The starting design is an antibody Fv directed at an anti-sigma factor antagonist from Acanthopleuribacteraceae, possibly a single domain of that protein.

Target: MTVKCDTLDNLTVIRVAGRLDSVTCSELEDKTLRTIGAGQHNLILDLSEVPFISSAGLRVILIATKKVHGQGKLVLCGLKAQVREIIEMAGFHNIIKVYDDLEGAKAVFG

Starting design: VH: EVQLLESGGDLIQPGGSLRLSCAASGVFDDDYGMSWVRQAPGKGLEWVSIIWDELIIAYADSVKGRFTISRDNSKNTLYLQMHSLRAEDTAVYYCAREDSKGAFDVWGKGTTVTVSS VL: DIVMTQSPSFLSASVGDRVTITCRASQGISYELAWYQQKPGKAPKLLIQAASSLESGVPSRFSGSGSGTEFTLTISSLQPEDFATYYCQQDFSLIRTFGQGTKVEIK

Predicted starting complex, target first:
Amino acid sequence: MTVKCDTLDNLTVIRVAGRLDSVTCSELEDKTLRTIGAGQHNLILDLSEVPFISSAGLRVILIATKKVHGQGKLVLCGLKAQVREIIEMAGFHNIIKVYDDLEGAKAVFG
Amino acid sequence: EVQLLESGGDLIQPGGSLRLSCAASGVFDDDYGMSWVRQAPGKGLEWVSIIWDELIIAYADSVKGRFTISRDNSKNTLYLQMHSLRAEDTAVYYCAREDSKGAFDVWGKGTTVTVSS
Amino acid sequence: DIVMTQSPSFLSASVGDRVTITCRASQGISYELAWYQQKPGKAPKLLIQAASSLESGVPSRFSGSGSGTEFTLTISSLQPEDFATYYCQQDFSLIRTFGQGTKVEIK
């Protein structure tokens, strides 16, 4: 699994590639928490190269979403079909906005 | 260090209602999920319900529509409201905290619910 | 629901024996498996999470392995305090499920 970060002004795009499970999720958790701790509260999580997510991965996303609440927002983009189904069945679509691709997600931040 | 203590278990007739409580002591971090797990006499462990957030909740099929999980962070307390109790709900009920990877790393001592006529 | 099946249900062994318990998931769960030990009248105790990560304070004679659908708990040299019931549990799904348990008895 790889995690790549690109910050432009007040928006940070975090690109994840590979399986997001209890073995691999700590890298994403560290990256999101460090990004938020550095003052970045507008986040896009690009999951377009994530074929698989477990509840451990969902927990990382939930925690990051709660930590930016009130100061900015976290959105998701590029969900593959299996990942989208898991996110929707867990009810995350009620808490986090999901976009088809990175360009759509960026447009939300102006 | 978090310690968990369940209460509210009782002897009750079929069709009755009961509310279990789980009090947490020490620093209670509400970023971690909480669950109820039960064990009928002489049987294995059965997961009952989990709450991550008031909007992120799940139940075992055997209890859906009859049990409601909730938490009150101001009181550091997890609840299980049980309705329409059946004989097969007889068990020791444990509350448990998830760690960051989803395993149950902290357990209470359990509270006993007995449903019989 | 993801069905977890343990084998064997009962295991008779002597102190010093190598003990192996297997757990099979009805679908792929990656590494999302925990092992618990339970002694009579006590709450379960977490031994291993994420298939192979040993919990703090758990003796190194315990080890876990596997991924996908097949998982193994191994006790390399059984000690008197290890006679207990062992459960696997998947945490891949928000809906959790346990195996039926494996009771390890003195031979």
């Amino acid at each position: 699994m790889t995690v790549k970060c690109d910050t432009l002004d007040n928006l940070t795009v975090i690109r994840v590639a590979g399986r997001l499970d209890s073995v691999t999720c700590s890298e994403l958790e560290d990256k999101t928490l460090r990004t938020i701790g550095a003052g970045q509260h507008n986040l896009i999580l690009d999951l377009s190269e994530v074929p698989f997510i477990s509840s451990a991965g969902l927990r990382v996303i939930l925690i990051a979403t709660k930590k930016v609440h009130g100061q900015g927002k976290l959105v998701l983009c590029g969900l593959k079909a299996q990942v989208r189904e898991i996110i929707e069945m867990a009810g995350f679509h009620n808490i986090i906005k999901v976009y088809d691709d990175l360009e759509g997600a960026k447009a939300v931040f102006g | 260090e978090v310690q968990l203590l369940e209460s509210g278990g009782d002897l009750i007739q079929p069709g009755g209602s009961l509310r279990l409580s789980c009090a947490a002591s020490g620093v209670f971090d509400d970023d971690y999920g909480m669950s109820w797990v039960r064990q009928a006499p002489g049987k294995g462990l059965e997961w009952v319900s989990i709450i991550w957030d008031e909007l992120i909740i799940a139940y075992a099929d055997s209890v859906k529509g009859r049990f409601t999980i909730s938490r009150d962070n101001s009181k550091n307390t997890l609840y299980l409201q049980m309705h329409s109790l059946r004989a097969e709900d007889t068990a020791v009920y444990y509350c448990a905290r998830e760690d960051s990877k989803g395993a149950f790393d902290v357990w209470g001592k359990g509270t006993t619910v007995t449903v019989s006529s | 629901d993801i069905v977890m099946t343990q084998s064997p249900s009962f295991l008779s062994a002597s102190v010093g024996d190598r003990v192996t318990i297997t757990c099979r998931a009805s679908q792929g769960i990656s590494y999302e498996l925990a092992w618990y030990q339970q002694k009579p009248g006590k709450a379960p105790k977490l031994l291993i999470q994420a298939a192979s990560s040993l919990e703090s304070g758990v003796p190194s004679r315990f080890s876990g392995s596997g991924s996908g659908t097949e998982f193994t708990l191994t006790i390399s040299s059984l000690q008197p305090e290890d006679f207990a019931t062992y459960y696997c549990q998947q945490d891949f799904s928000l809906i959790r499920t346990f195996g039926q348990g494996t009771k390890v008895e003195i031979k």

Numbering is sequential along each chain. The prefixes H: and L: mark the binder's heavy and light chains, and unprefixed residues belong to the target. Nothing here has been made or assayed, and all structures and binding effects are predictions.

The heavy chain covers a largely helical surface. H:Trp52 lies against Ser55, Leu58, Arg59, Leu62 and Phe92, with H:Leu55 and H:Ile56 extending the hydrophobic contact to Ile95. H:Asp53 pairs with Lys66, and H:Glu98 with Arg59. CDR-L1 meets the loop spanning Arg19 to Val23, while CDR-L3 rests on Phe52 and Ser54 and hydrogen-bonds to Ser55 through its backbone.

## Step 1: CDR-L1

L:S30G outperforms the starting design in silico and becomes the incumbent. The serine hydrogen-bonds to Arg19 and Asp21 and contacts Phe52, whereas glycine only grazes Arg19 and Phe52. Nearby, L:Glu32 gains a hydrogen bond to Ser54, so glycine may let the loop settle in a way that outweighs the lost bonds.

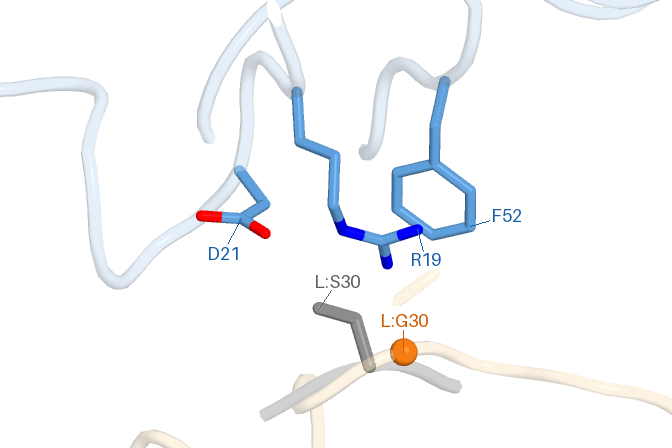
L:S30G near Arg19, Asp21 and Phe52, with the old side chain gray, the new one orange and target residues blue. Throughout, dashed lines are the polar contacts of just the one model drawn; only those that persist from model to model count as bonds in the text.

## Step 2: CDR-H1

H:D31E is neutral in the calculation, and the incumbent stands. The backbone hydrogen bond to Arg59 persists, while the longer acid trades contact with Ile63 for a salt bridge to Lys67. H:Asp30 also pairs with Lys66, but these added ion pairs bring no evident benefit.

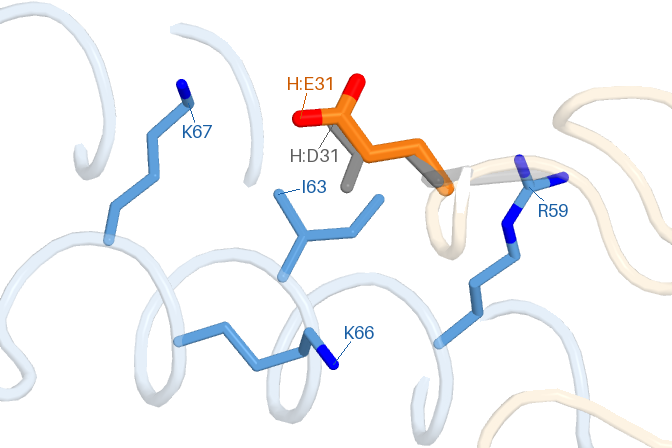
H:D31E with Arg59, Ile63, Lys66 and Lys67.

## Step 3: CDR-H1

H:D31F/H:Y32A is strongly disfavored by the calculation. In the incumbent, H:Asp31 contacts Arg59 and Ile63, and H:Tyr32 brushes Arg59. The variant cannot be placed reliably on the target, and the two substitutions' effects cannot be separated.

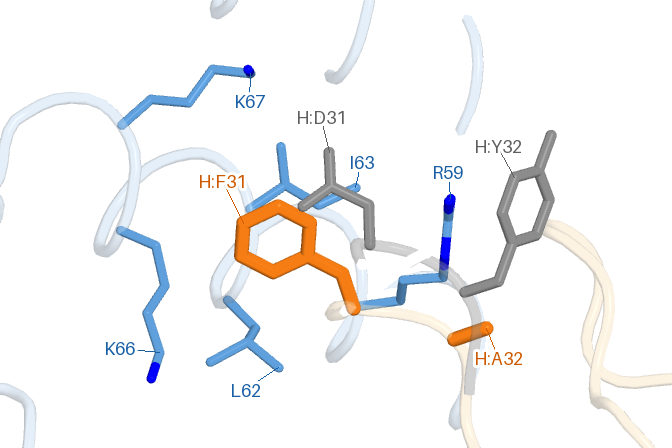
H:D31F/H:Y32A near Arg59, Ile63 and Lys66.

## Step 4: CDR-L1

With L:E32Y, the design underperforms by a wide margin in silico. Although close to the like-charged Asp21, the glutamate hydrogen-bonds to Ser54 and to both the side chain and backbone of Ser22. Tyrosine yields no dependable binding mode, possibly because its ring cannot reproduce that network.

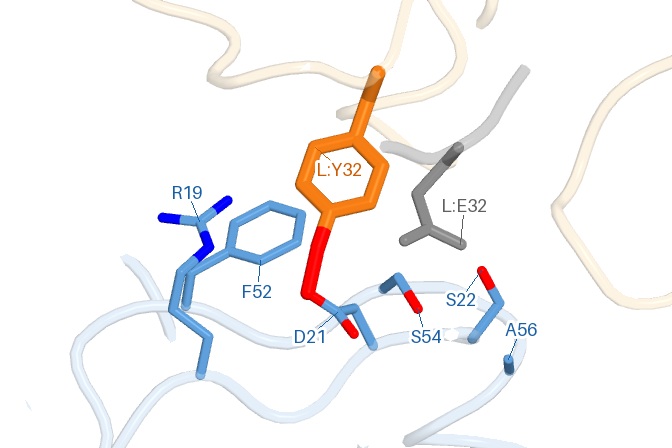
L:E32Y among Asp21, Ser22, Phe52 and Ser54.

## Step 5: CDR-H2

The calculation heavily disfavors H:W52Q. The indole spans Leu58, Leu62 and Phe92 as well as Ser55 and Arg59, and without it the binder's placement is uncertain. A smaller, polar glutamine probably cannot cover this hydrophobic patch.

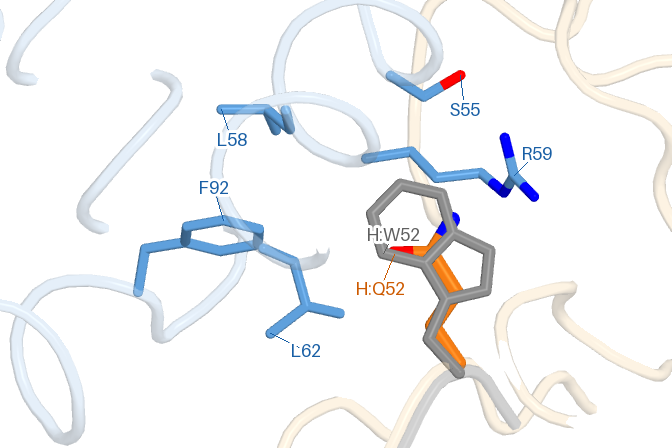
H:W52Q facing Leu58, Arg59, Leu62 and Phe92.

## Step 6: CDR-L1

L:E32K greatly underperforms in silico. Lysine might be expected to complement Asp21, yet no reliable complex emerges. Together with the tyrosine result, this suggests that accepting hydrogen bonds from Ser22 and Ser54 matters more than relieving the charge repulsion.

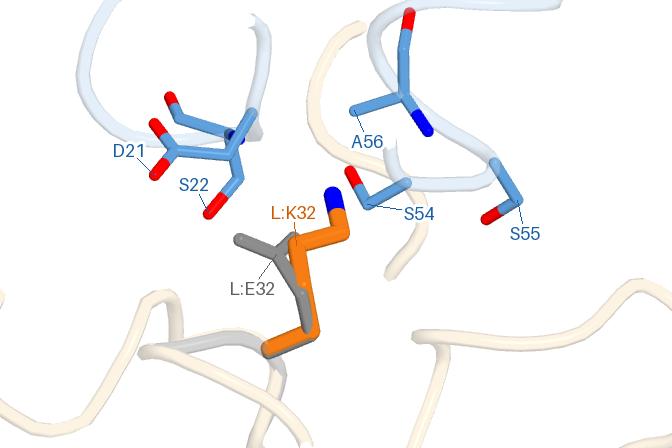
L:E32K laid onto the earlier design's pose, near Asp21, Ser22 and Ser54.

## Step 7: CDR-H2

H:I56Y is sharply disfavored by the calculation. Isoleucine fits against Phe92 and Ile95, whereas the tyrosine variant has no well-defined position on the target. The larger ring and its hydroxyl may not fit this nonpolar site.

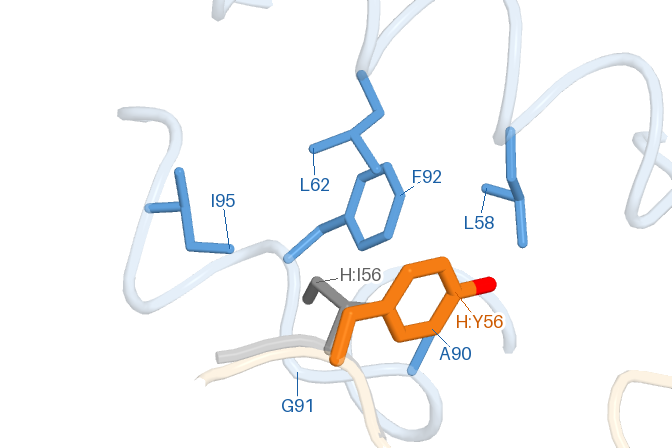
H:I56Y beside Leu62, Phe92 and Ile95.

## Step 8: CDR-H2 and CDR-L1

H:L55M/L:E32Y also underperforms severely in silico. It alters the leucine touching Ile95 and the glutamate bonded to Ser22 and Ser54, leaving the complex poorly determined. L:E32Y alone does comparable damage, so little can be learned about the methionine.

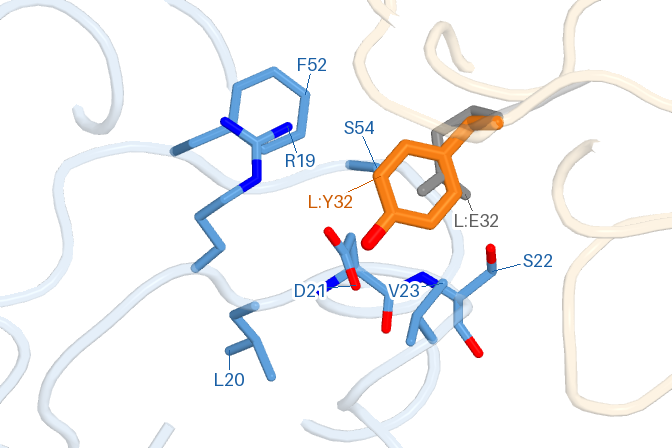
L:E32Y laid onto the earlier design's pose, with Asp21, Ser22 and Ser54.

## Step 9: CDR-H2

The calculation strongly disfavors H:D53S. The aspartate forms a salt bridge with Lys66, while serine makes no lasting target contact, and L:Glu32 loses its bond to Ser54. H:Asp31 takes up Lys66 and H:Ile56 reaches Leu62, but neither compensates, which suggests that the placement of the acid matters.

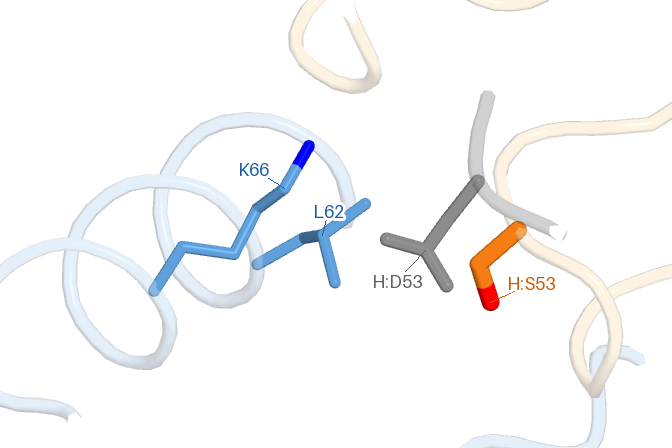
H:D53S near Leu62 and Lys66.

## Step 10: CDR-L1

L:Y31R is favored by the calculation and joins L:S30G in the incumbent. Arginine keeps the tyrosine's contact with Val23 and adds a salt bridge to Asp21. That pairing appears to outweigh the proximity of the positively charged Arg19.

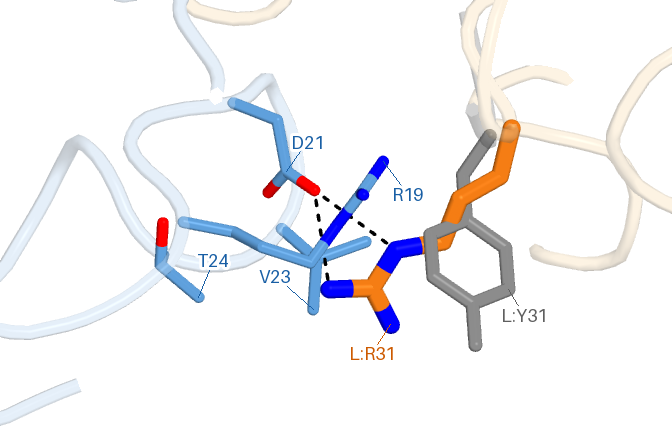
L:Y31R with Arg19, Asp21 and Val23.

## Step 11: CDR-H3 and CDR-L3

H:S100T/L:F92Y performs on a par with the incumbent in silico and is not retained. Threonine rests on Arg59, which serine only skims. Tyrosine preserves the contacts with Phe52, Ser54 and Ile86 and the backbone bond to Ser55, and adds a hydrogen bond to Gln82. Meanwhile, H:Asp31 loses contact with Ile63.

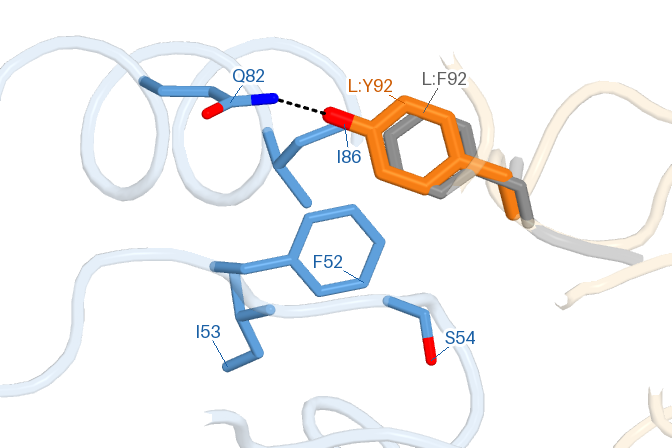
L:F92Y near Phe52, Ser54, Gln82 and Ile86.

## Step 12: CDR-L3

L:S93L outperforms the incumbent in silico and is carried forward. Serine makes only marginal contact with Ser55, whereas leucine reaches Met89. Burying these two nonpolar side chains against each other is the likely source of the gain.

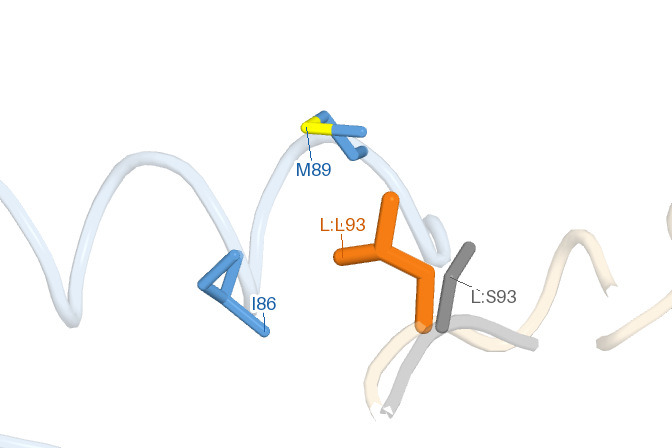
L:S93L beside Ile86 and Met89.

## Step 13: CDR-H2 and CDR-L1

H:I56L/L:R31L is heavily disfavored by the calculation. H:Leu56 keeps Phe92 but exchanges Ile95 for Ala90, and L:Leu31 keeps Val23 but forfeits the Asp21 salt bridge. H:Trp52 also loses Ser55, Leu58 and Phe92, although H:Lys101 gains a bond to the Ser22 backbone. Either substitution could contribute to the decline.

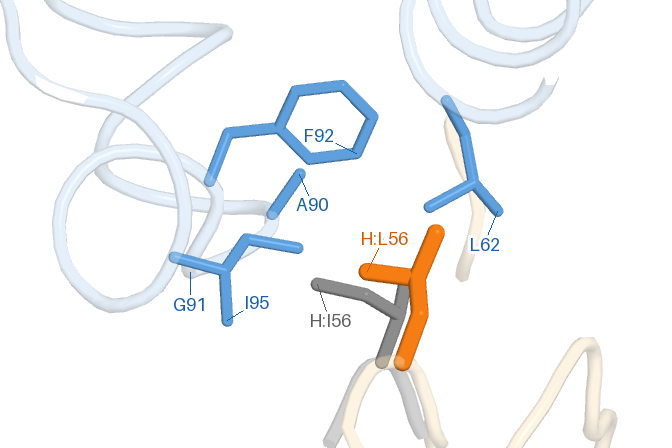
H:I56L with Ala90, Phe92 and Ile95.

## Step 14: CDR-H3

The calculation is indifferent to H:K101R, so lysine stays. Both long, basic side chains lie against Ser22, and the guanidinium group finds no additional partner.

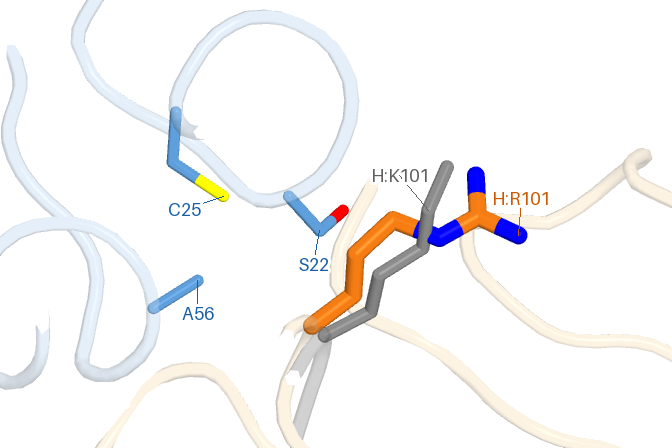
H:K101R near Ser22, Cys25 and Ala56.

## Step 15: CDR-H2 and CDR-L1

In silico, H:W52Q/L:R31I greatly underperforms. Glutamine makes only glancing contact with Arg59, Leu62 and Lys66, giving up the tryptophan's broad packing. Isoleucine touches Asp21 and Val23 but cannot form a salt bridge, and H:Lys101 again bonds to the Ser22 backbone. Since H:W52Q is very costly alone, the isoleucine's share is unclear.

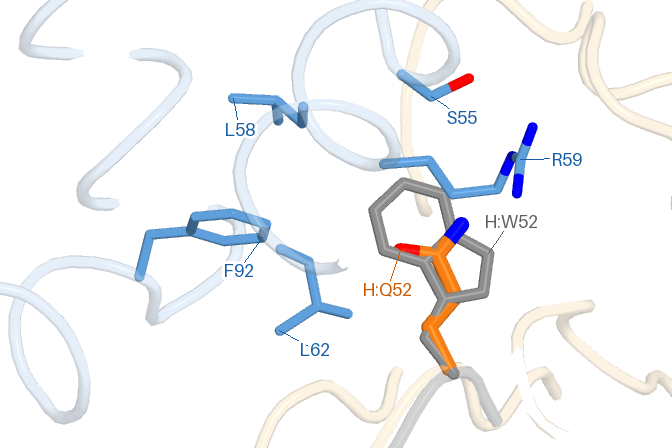
H:W52Q against Leu58, Arg59, Leu62 and Phe92.

## Step 16: CDR-H3 and CDR-L1

H:K101M/L:R31Y is disfavored by the calculation. Methionine maintains the Ser22 contact and tyrosine the Val23 contact, but the Asp21 salt bridge disappears, as does the bond from L:Glu32 to Ser54. Reversing the gain of step 10 plausibly explains the result, though methionine is not assessed alone.

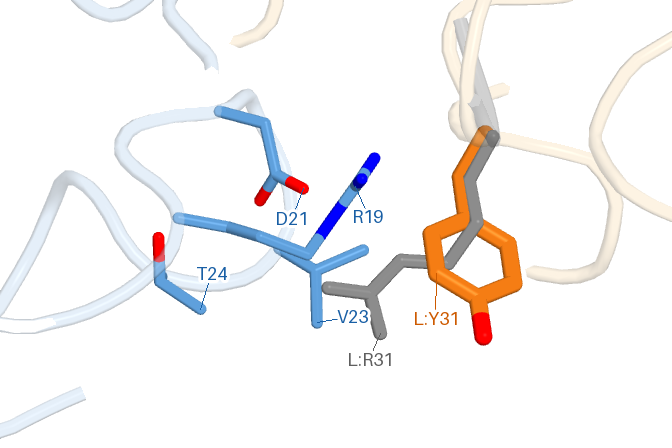
L:R31Y with Arg19, Asp21 and Val23.

## Step 17: CDR-L3

L:F92L roughly matches the incumbent in silico and is not adopted. Leucine no longer reaches Ile86, but retains Phe52, Ser54 and the backbone bond to Ser55. An aromatic ring therefore seems dispensable here.

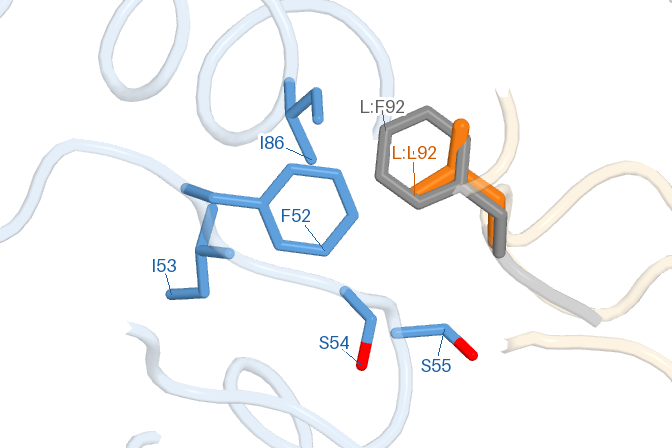
L:F92L among Phe52, Ser54, Ser55 and Ile86.

## Step 18: CDR-H3 and CDR-L3

The calculation favors H:S100K/L:D91T, and both substitutions are kept. Where serine only brushes Cys25, Ala56 and Arg59, lysine forms a salt bridge with Glu29. Threonine preserves the backbone bond to Ser55 while removing a negative charge. Elsewhere, H:Asp30 gains a backbone bond to Arg59, and L:Arg96 loses a hydrogen bond to Ser55. The new ion pair is a plausible contributor, but neither substitution is isolated.

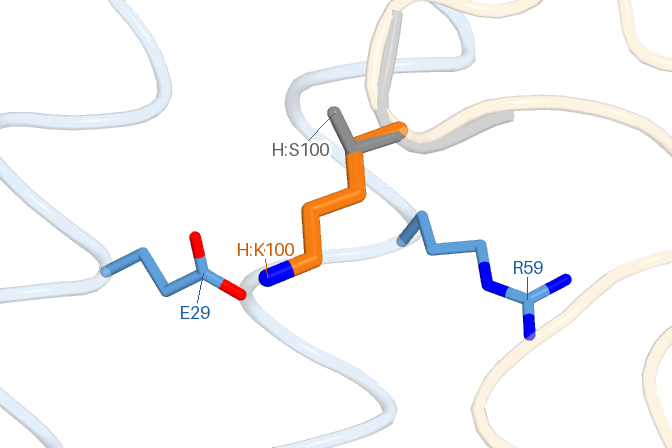
H:S100K near Glu29 and Arg59.

## The resulting design

The best design carries H:S100K/L:S30G/L:Y31R/L:D91T/L:S93L. It far outperforms the starting design in silico, and its interface is predicted with confidence.

Final design: VH: EVQLLESGGDLIQPGGSLRLSCAASGVFDDDYGMSWVRQAPGKGLEWVSIIWDELIIAYADSVKGRFTISRDNSKNTLYLQMHSLRAEDTAVYYCAREDKKGAFDVWGKGTTVTVSS VL: DIVMTQSPSFLSASVGDRVTITCRASQGIGRELAWYQQKPGKAPKLLIQAASSLESGVPSRFSGSGSGTEFTLTISSLQPEDFATYYCQQTFLLIRTFGQGTKVEIK

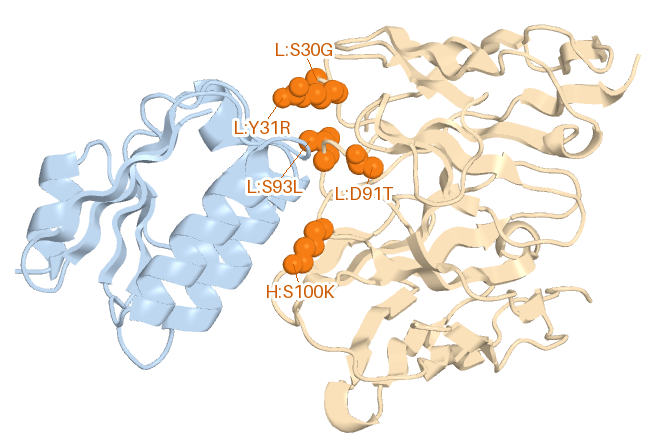
The final complex, with the target pale blue, the binder pale orange and side chains that differ from the start as orange spheres.

## What the target asks of a binder

The predictions favor a hydrophobic center, with H:Trp52 covering Leu58, Leu62 and Phe92 and the aliphatic H:Ile56 beside it. On the light chain, L:Leu93 extends the nonpolar contact to Met89. Phenylalanine, leucine and, in a paired change, tyrosine all appear acceptable at L:92, where the backbone bond to Ser55 persists.

Around this center, the predictions favor precisely placed polar groups: H:Asp53 for Lys66, L:Arg31 for Asp21, and L:Glu32 for Ser22 and Ser54, with glycine at L:30. H:Lys100 opposite Glu29 is supported only together with L:Thr91.

They argue against replacing H:Trp52 with a smaller polar residue, enlarging H:Ile56 to tyrosine, removing the acid at H:53, or exchanging L:Glu32 for tyrosine or lysine. Extra polar contacts with Lys67 or Gln82 bring no evident gain in predicted binding.